Biochemist: The target is the bacterial protein PurS, a subunit of phosphoribosylformylglycinamidine synthase: MPRVVVDVMPKPEILDPQGKAVQGALPRLGFSGVLDVRQGKRFELEVAEVSDAVLADVHRMAETLLSNPVIESFTVRVEDGQPA

The starting binder is a nanobody: QVQLVETGGGLVQPGGSLRLSCTASGLTRGFLVENWVRQAPGKGLEWLSGIIIWFGGIYYADSVKGRFTISRDNAKNTLYLQMNSLQPDDTAVYFCAKSLLLDKLRPFAIDNIDYWGQGTQVTVSS

Modelled complex:
């Protein structure tokens, strides 16, 4: 079944308070060697078909609904392309 | 297995034109970014042009803007590069390059390319 993954992360220059909170907690819990933590969202979309129209909709969805384009960026990956 | 095949290369005189074509087999849909990249003798890879399939975004390197035109025939699943006003400096192997990944920060980063064609030689000389 075709799947498209959208990963959304804060832009590199944008503060990530949730990542910073996790990073700050790590030494108290006994974890060392972690220099930075960044947190994001992963959306896994099961689609009926991998077509140009569906992929166009996924990108529009990623830009307008799944992310805030002012503070976040995203990637879209097609996991299983349509074989010949 | 995925194969990209370029055609349309050859020998052309300065000022001439060529049209490159790229077809895919093994994987006919799912590409999000499609590119043309070239490598001149003894040089590194030079990204020339790319299409982000949805929204129709088309982009060019400054070195070819105004002379080269990228396009697609969606029915044939074929990527084209129309090259006009060719000069000796355009001599290179030209690669079709496509990705199942769109990275919004770096949509045309060469390290994001999943599939490369074998390349087609373009030689511009009198």
């Amino acid at each position: 079944m075709p799947r498209v993954v959208v990963d959304v992360m804060p832009k590199p220059e944008i503060l990530d308070p949730q990542g910073k909170a996790v990073q700050g907690a790590l030494p108290r819990l006994g974890f060392s060697g972690v220099l930075d933590v960044r947190q994001g969202k992963r959306f896994e979309l099961e689609v009926a078909e991998v077509s140009d129209a569906v992929l166009a909709d996924v990108h529009r969805m990623a830009e307008t609904l799944l992310s805030n384009p002012v503070i976040e960026s995203f990637t879209v990956r097609v996991e299983d392309g349509q074989p010949a | 297995q995925v194969q990209l095949v370029e055609t349309g290369g050859g020998l052309v005189q300065p000022g001439g034109s060529l049209r490159l074509s790229c077809t895919a087999s093994g994987l006919t849909r799912g590409f999000l970014v499609e590119n043309w990249v070239r490598q001149a003798p003894g040089k590194g890879l030079e990204w020339l042009s790319g299409i982000i399939i949805w929204f129709g975004g088309i982009y060019y390197a400054d070195s070819v803007k105004g002379r080269f035109t990228i396009s697609r025939d969606n029915a044939k699943n074929t990527l084209y590069l129309q090259m006009n006003s060719l000069q000796p400096d355009d001599t290179a192997v030209y690669f079709c390059a496509k990705s199942l990944l769109l990275d919004k920060l770096r949509p045309f980063a060469i390290d994001n390319i999943d599939y490369w064609g074998q390349g087609t030689q373009v030689t511009v000389s009198s």

Numbering each chain sequentially, without an antibody scheme, how does it sit?

Structural biologist: Its CDR3 runs along a target strand, where binder residues Leu100, Leu102 and Lys104 make backbone hydrogen bonds to the target's Val78, Val76 and Phe74. CDR1 lies against the target's C-terminal tail, and CDR2 meets a helix. These structures are computed rather than measured, and each swap's effect is inferred from how a prediction model scores the interface.

Biochemist: Then the start is our incumbent, the design to beat. What happens in round one, with binder Leu101 to Trp in CDR3?

Structural biologist: It comes out behind in the prediction. Leucine rests against the target's Arg77, whose long side chain offers some nonpolar surface. With tryptophan the model finds no reliable placement, so I can only suggest that the double ring fits poorly.

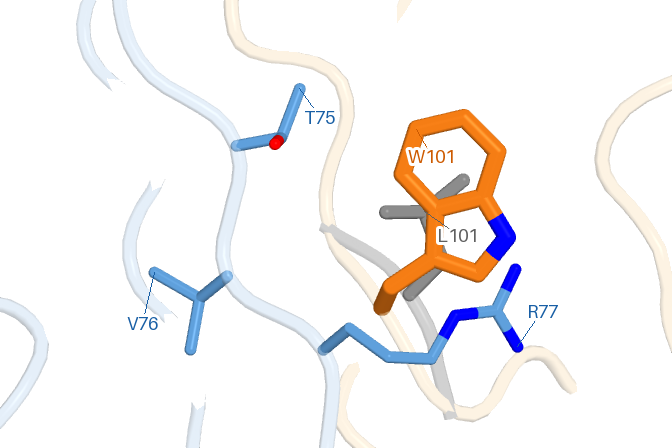
Leu101 to Trp overlaid on the incumbent's pose, with the old side chain gray, the new one orange, and target Thr75, Val76 and Arg77 blue. Here and below, any dashes link polar atoms that lie close in one sampled model; some don't hold up in repeat predictions, and the text doesn't count them.

Biochemist: And Leu101 to Gln?

Structural biologist: The calculation disfavors it. Glutamine is near leucine's size, but its polar amide may pack less well along the target's Arg77. The pose is too uncertain to check that.

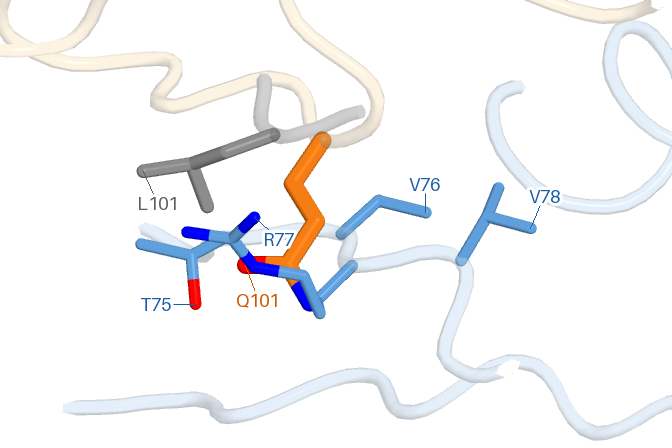
Leu101 to Gln on the incumbent's pose, beside target residues Thr75 to Val78.

Biochemist: What about Leu101 to Lys?

Structural biologist: That is predicted to destabilize the complex. No dependable contacts emerge, though putting a positive charge beside the target's Arg77 could well cause repulsion.

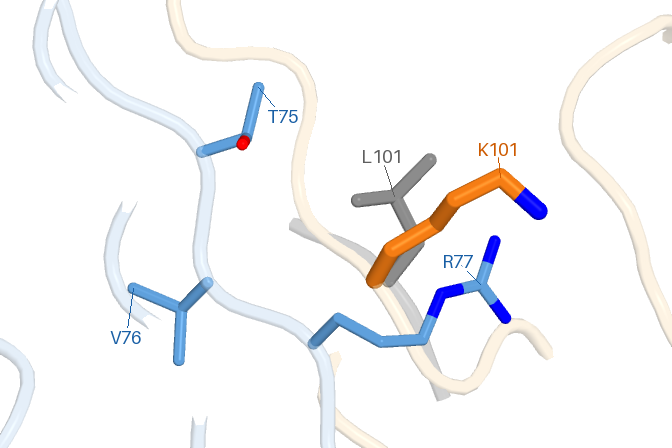
Leu101 to Lys on the incumbent's pose, with target Thr75, Val76 and Arg77.

Biochemist: How does the neighboring swap, Leu100 to Trp, fare?

Structural biologist: It is inferior by the score. Leu100 supplies the backbone hydrogen bond to the target's Val78. A bulky ring might disturb that pairing, but the variant's geometry is unresolved.

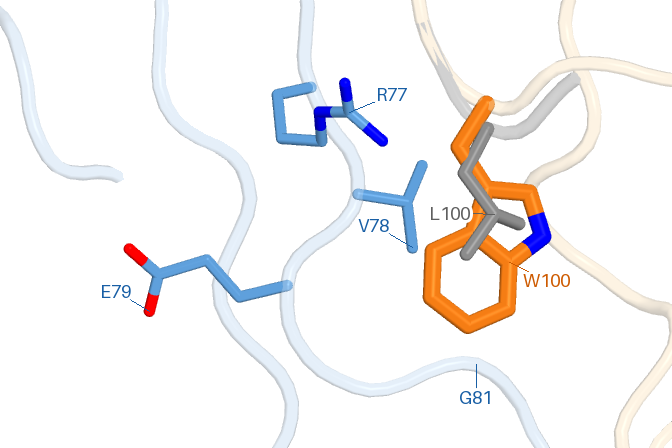
Leu100 to Trp on the incumbent's pose, near target Arg77, Val78 and Glu79.

Biochemist: Over in CDR1, what does Gly30 to Leu do?

Structural biologist: It falls behind the incumbent in the prediction. Glycine only grazes the target's Val50, Leu55 and Val78. Leucine could in principle reach that hydrophobic patch, yet the model cannot place the variant with confidence. There may be too little room.

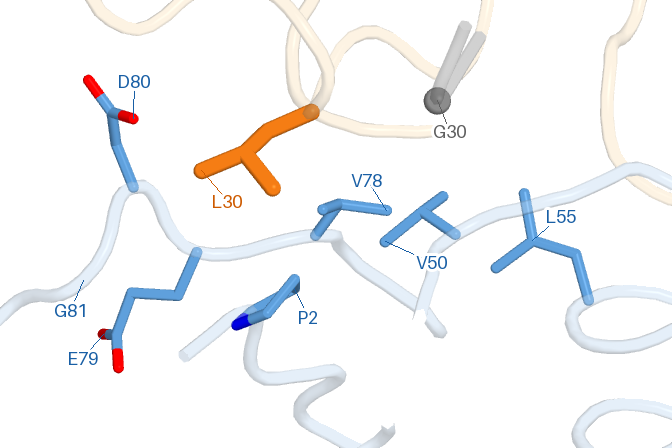
Gly30 to Leu, with target residues including Val50, Leu55 and Val78.

Biochemist: And Gly30 to Phe?

Structural biologist: Disfavored by the calculation, with no trustworthy pose. A rigid ring could crowd the same patch, or the loop may need a backbone shape that glycine adopts more easily.

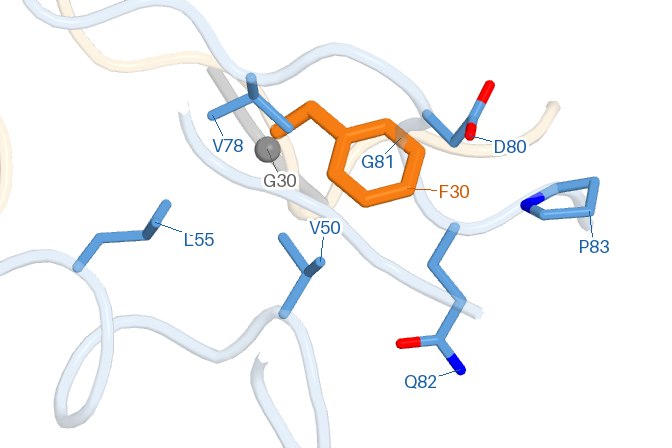
Gly30 to Phe on the incumbent's pose, near target Val50, Leu55 and Val78.

Biochemist: Back in CDR3, what comes of Leu105 to Arg?

Structural biologist: The swap is predicted to destabilize the complex. Leucine lies against the target's Pro12 and Ser73, and a proline ring plausibly suits a nonpolar partner better than a charged one. Where arginine would go is unclear.

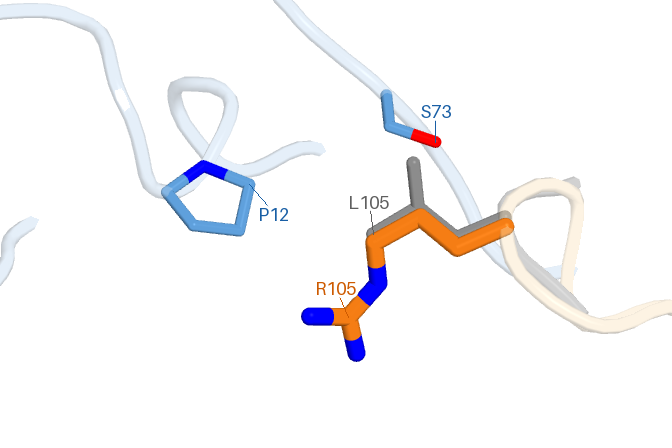
Leu105 to Arg on the incumbent's pose, with target Pro12 and Ser73.

Biochemist: What about Leu27 to Tyr in CDR1?

Structural biologist: By the score, it is inferior. Leucine nestles against Gly81 and Gln82 in the target's tail. The larger tyrosine might push that stretch aside, although the modelled arrangement is too doubtful to show it.

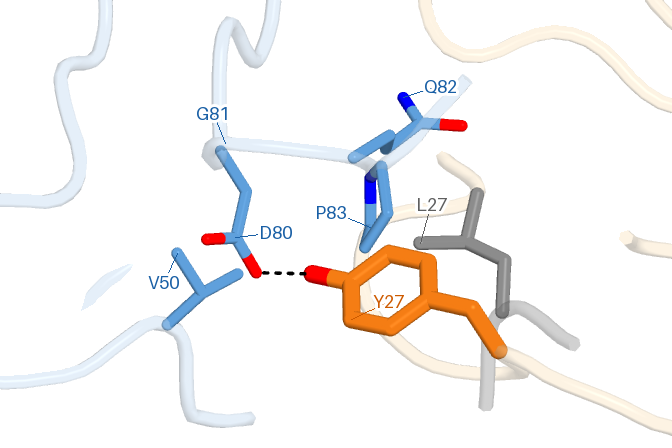
Leu27 to Tyr, with target Val50 and residues Asp80 to Pro83.

Biochemist: How does Gly30 to Met do?

Structural biologist: It comes out behind in the prediction, without a settled pose. Branched, aromatic and flexible side chains have now all lost to glycine, which suggests that its small size or backbone freedom matters here.

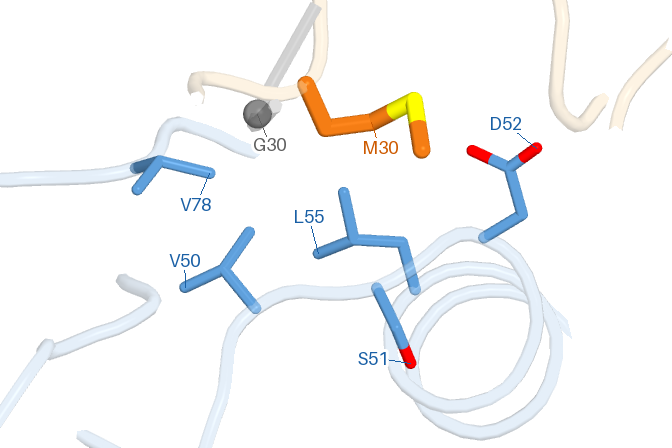
Gly30 to Met, near target Val50, Asp52, Leu55 and Val78.

Biochemist: And next door in the binder, Arg29 to Leu?

Structural biologist: The calculation disfavors it. Arginine touches the target's Val50 and Gln82 and shares a backbone hydrogen bond with Gln82. Leucine could keep such a bond, so lost reach or charge may be the cost, but I have no firm contacts to compare.

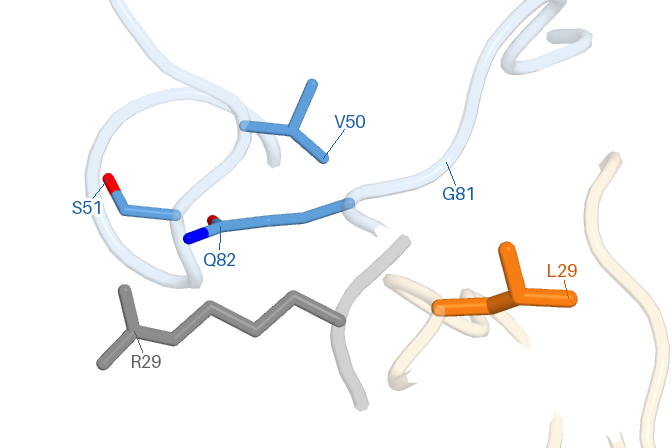
Arg29 to Leu on the incumbent's pose, with target Val50, Ser51, Gly81 and Gln82.

Biochemist: What does Leu101 to Asp give?

Structural biologist: A design that is inferior by the score. One might expect a salt bridge with the target's Arg77, but no credible pose supports one. Aspartate is short and gives up leucine's packing surface, so opposite charge alone appears insufficient.

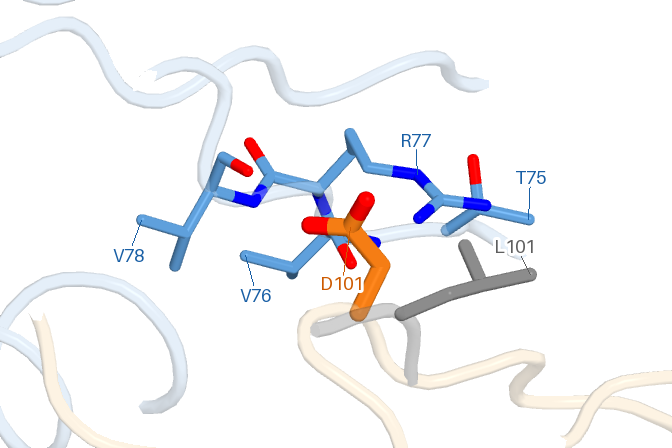
Leu101 to Asp on the incumbent's pose, beside target residues Thr75 to Val78.

Biochemist: And Leu100 to Thr?

Structural biologist: It is predicted to destabilize the complex, so the start remains the incumbent. Threonine generally suits strands, yet the backbone bond to the target's Val78 can no longer be confirmed. Perhaps the smaller, more polar side chain supports that pairing less well.

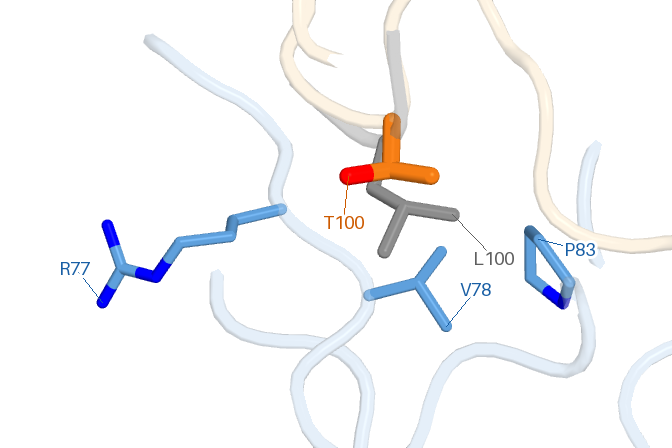
Leu100 to Thr, with target Arg77, Val78 and Pro83.

Biochemist: In CDR2, how does Phe55 to Asp fare?

Structural biologist: It comes out ahead in the prediction and becomes the incumbent. Phenylalanine leans on the target's Arg60, whereas aspartate keeps no consistent contact, and the binder's Trp54 also loses its packing against target Leu55. The contacts therefore don't explain the gain. A general attraction toward the positive Arg60 is possible, but that is conjecture.

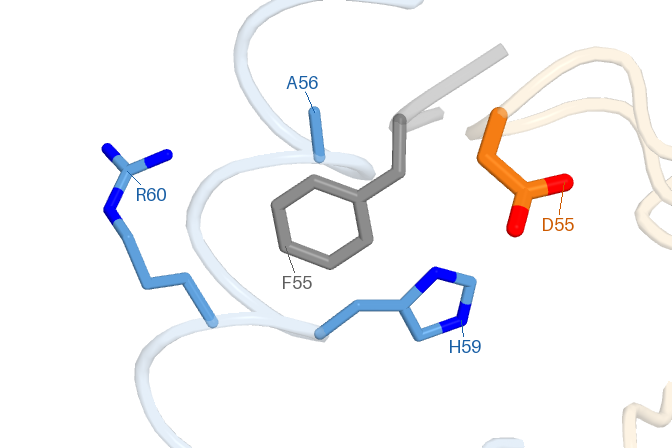
Phe55 to Asp, with target Ala56, His59 and Arg60.

Biochemist: With Asp55 carried forward, what about Leu100 to Ile?

Structural biologist: That lands far behind in the prediction. In this incumbent, leucine both hydrogen-bonds to the target's Val78 through its backbone and packs against it, while the isoleucine variant cannot be placed reliably. The two are isomers, so shape seems to matter beyond hydrophobicity, which also fits the tryptophan and threonine results.

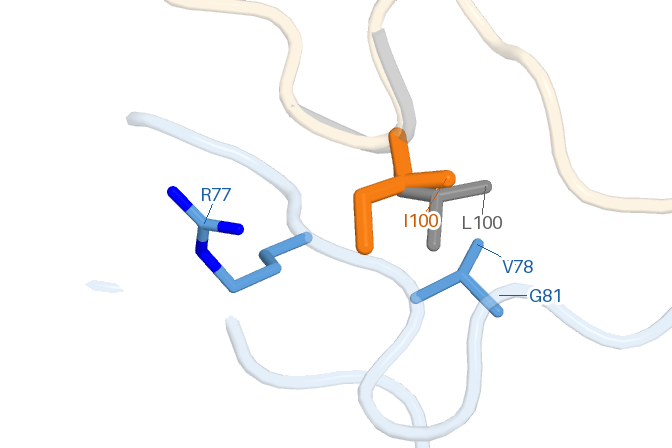
Leu100 to Ile, with target Arg77, Val78 and Gly81.

Biochemist: How does the round with Leu101 to Tyr go?

Structural biologist: The calculation favors it, and it joins Asp55 in the incumbent. Tyrosine keeps the contact with the target's Arg77 and adds packing on Thr75, whose side chain points from the same face of the strand. A single flat ring may span the pair in a way that the bulkier tryptophan and the non-aromatic replacements cannot, though those were tried before the binder had Asp55.

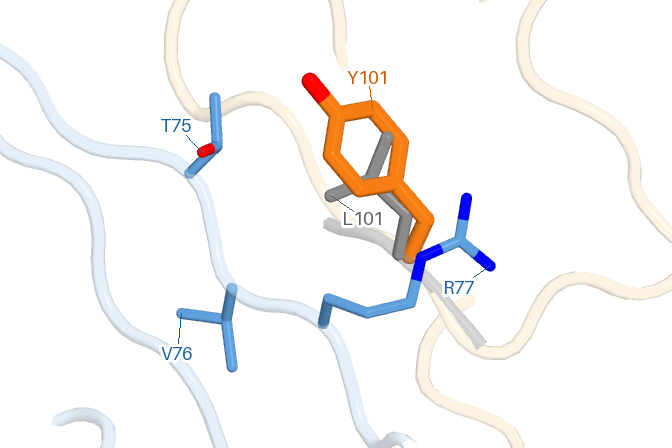
Leu101 to Tyr, with target Thr75, Val76 and Arg77.

Biochemist: On that design, what does Leu105 to Gly do?

Structural biologist: It is predicted to destabilize the complex greatly, and no convincing pose remains. Glycine removes the side chain that covers the target's Pro12 and Ser73 and may loosen the loop. Together with the arginine result, that suggests a need for nonpolar packing here.

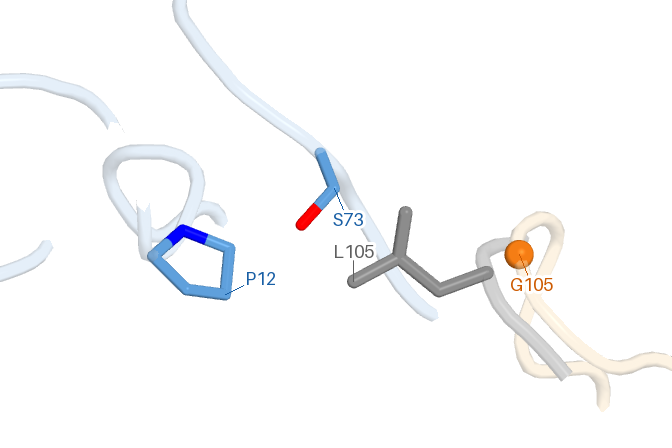
Leu105 to Gly, with target Pro12 and Ser73.

Biochemist: And Leu102 to Tyr, also in CDR3?

Structural biologist: It is superior by the score and is kept. The backbone hydrogen bond to the target's Val76 survives, and the ring now packs against both Phe74 and Val76. The likely benefit is hydrophobic contact added to an intact strand pairing.

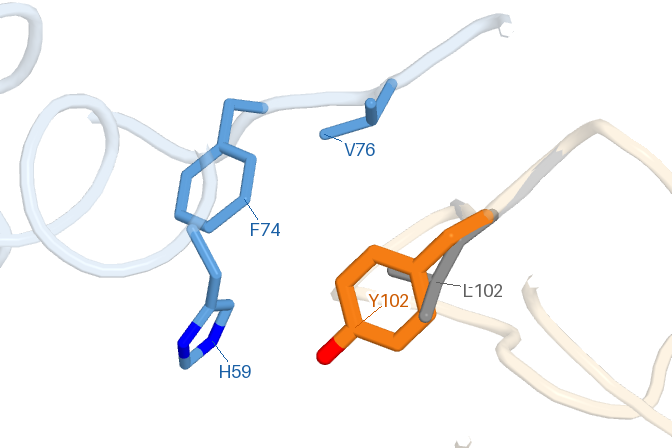
Leu102 to Tyr, with target His59, Phe74 and Val76.

Biochemist: Which design is best overall?

Structural biologist: The one combining Phe55 to Asp, Leu101 to Tyr and Leu102 to Tyr: QVQLVETGGGLVQPGGSLRLSCTASGLTRGFLVENWVRQAPGKGLEWLSGIIIWDGGIYYADSVKGRFTISRDNAKNTLYLQMNSLQPDDTAVYFCAKSLYYDKLRPFAIDNIDYWGQGTQVTVSS

It comes out far ahead of the start in the prediction. The interface is modelled with moderate confidence, and whether it really binds is unknown.

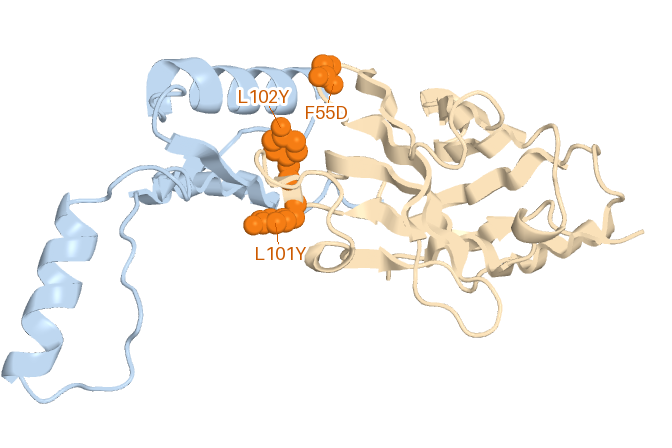
The final complex, with the target pale blue, the binder pale orange, and the side chains that differ from the start as orange spheres.

Biochemist: So what does this target want from a binder?

Structural biologist: The predictions favor a CDR3 paired backbone to backbone with the target strand from Phe74 to Val78. On the binder, they prefer leucine at 100, tyrosines at 101 and 102 to broaden the packing, and leucine at 105 against target Pro12. The binder's Lys104 and Asp114 form salt bridges to target Glu63 and Arg77, though no swap tests them.

In CDR1, binder residues 27 to 29 hold the target's tail, with leucine preferred at 27, arginine at 29 and glycine next to them at 30. In the final model, Arg29 also forms a salt bridge with target Asp52. The binder's Leu32 covers target Leu55, Val76 and Val78, and its Trp54 packs on the helix and hydrogen-bonds to target His59, but neither is varied. At binder position 55, aspartate is favored over phenylalanine for reasons that remain unclear.

As for what to avoid in the binder, the predictions argue against large hydrophobic residues at 30, tyrosine at 27, leucine at 29, and tryptophan, glutamine or a charge at 101. They also disfavor adding charge or removing the side chain at 105, and reshaping Leu100, even to its isomer.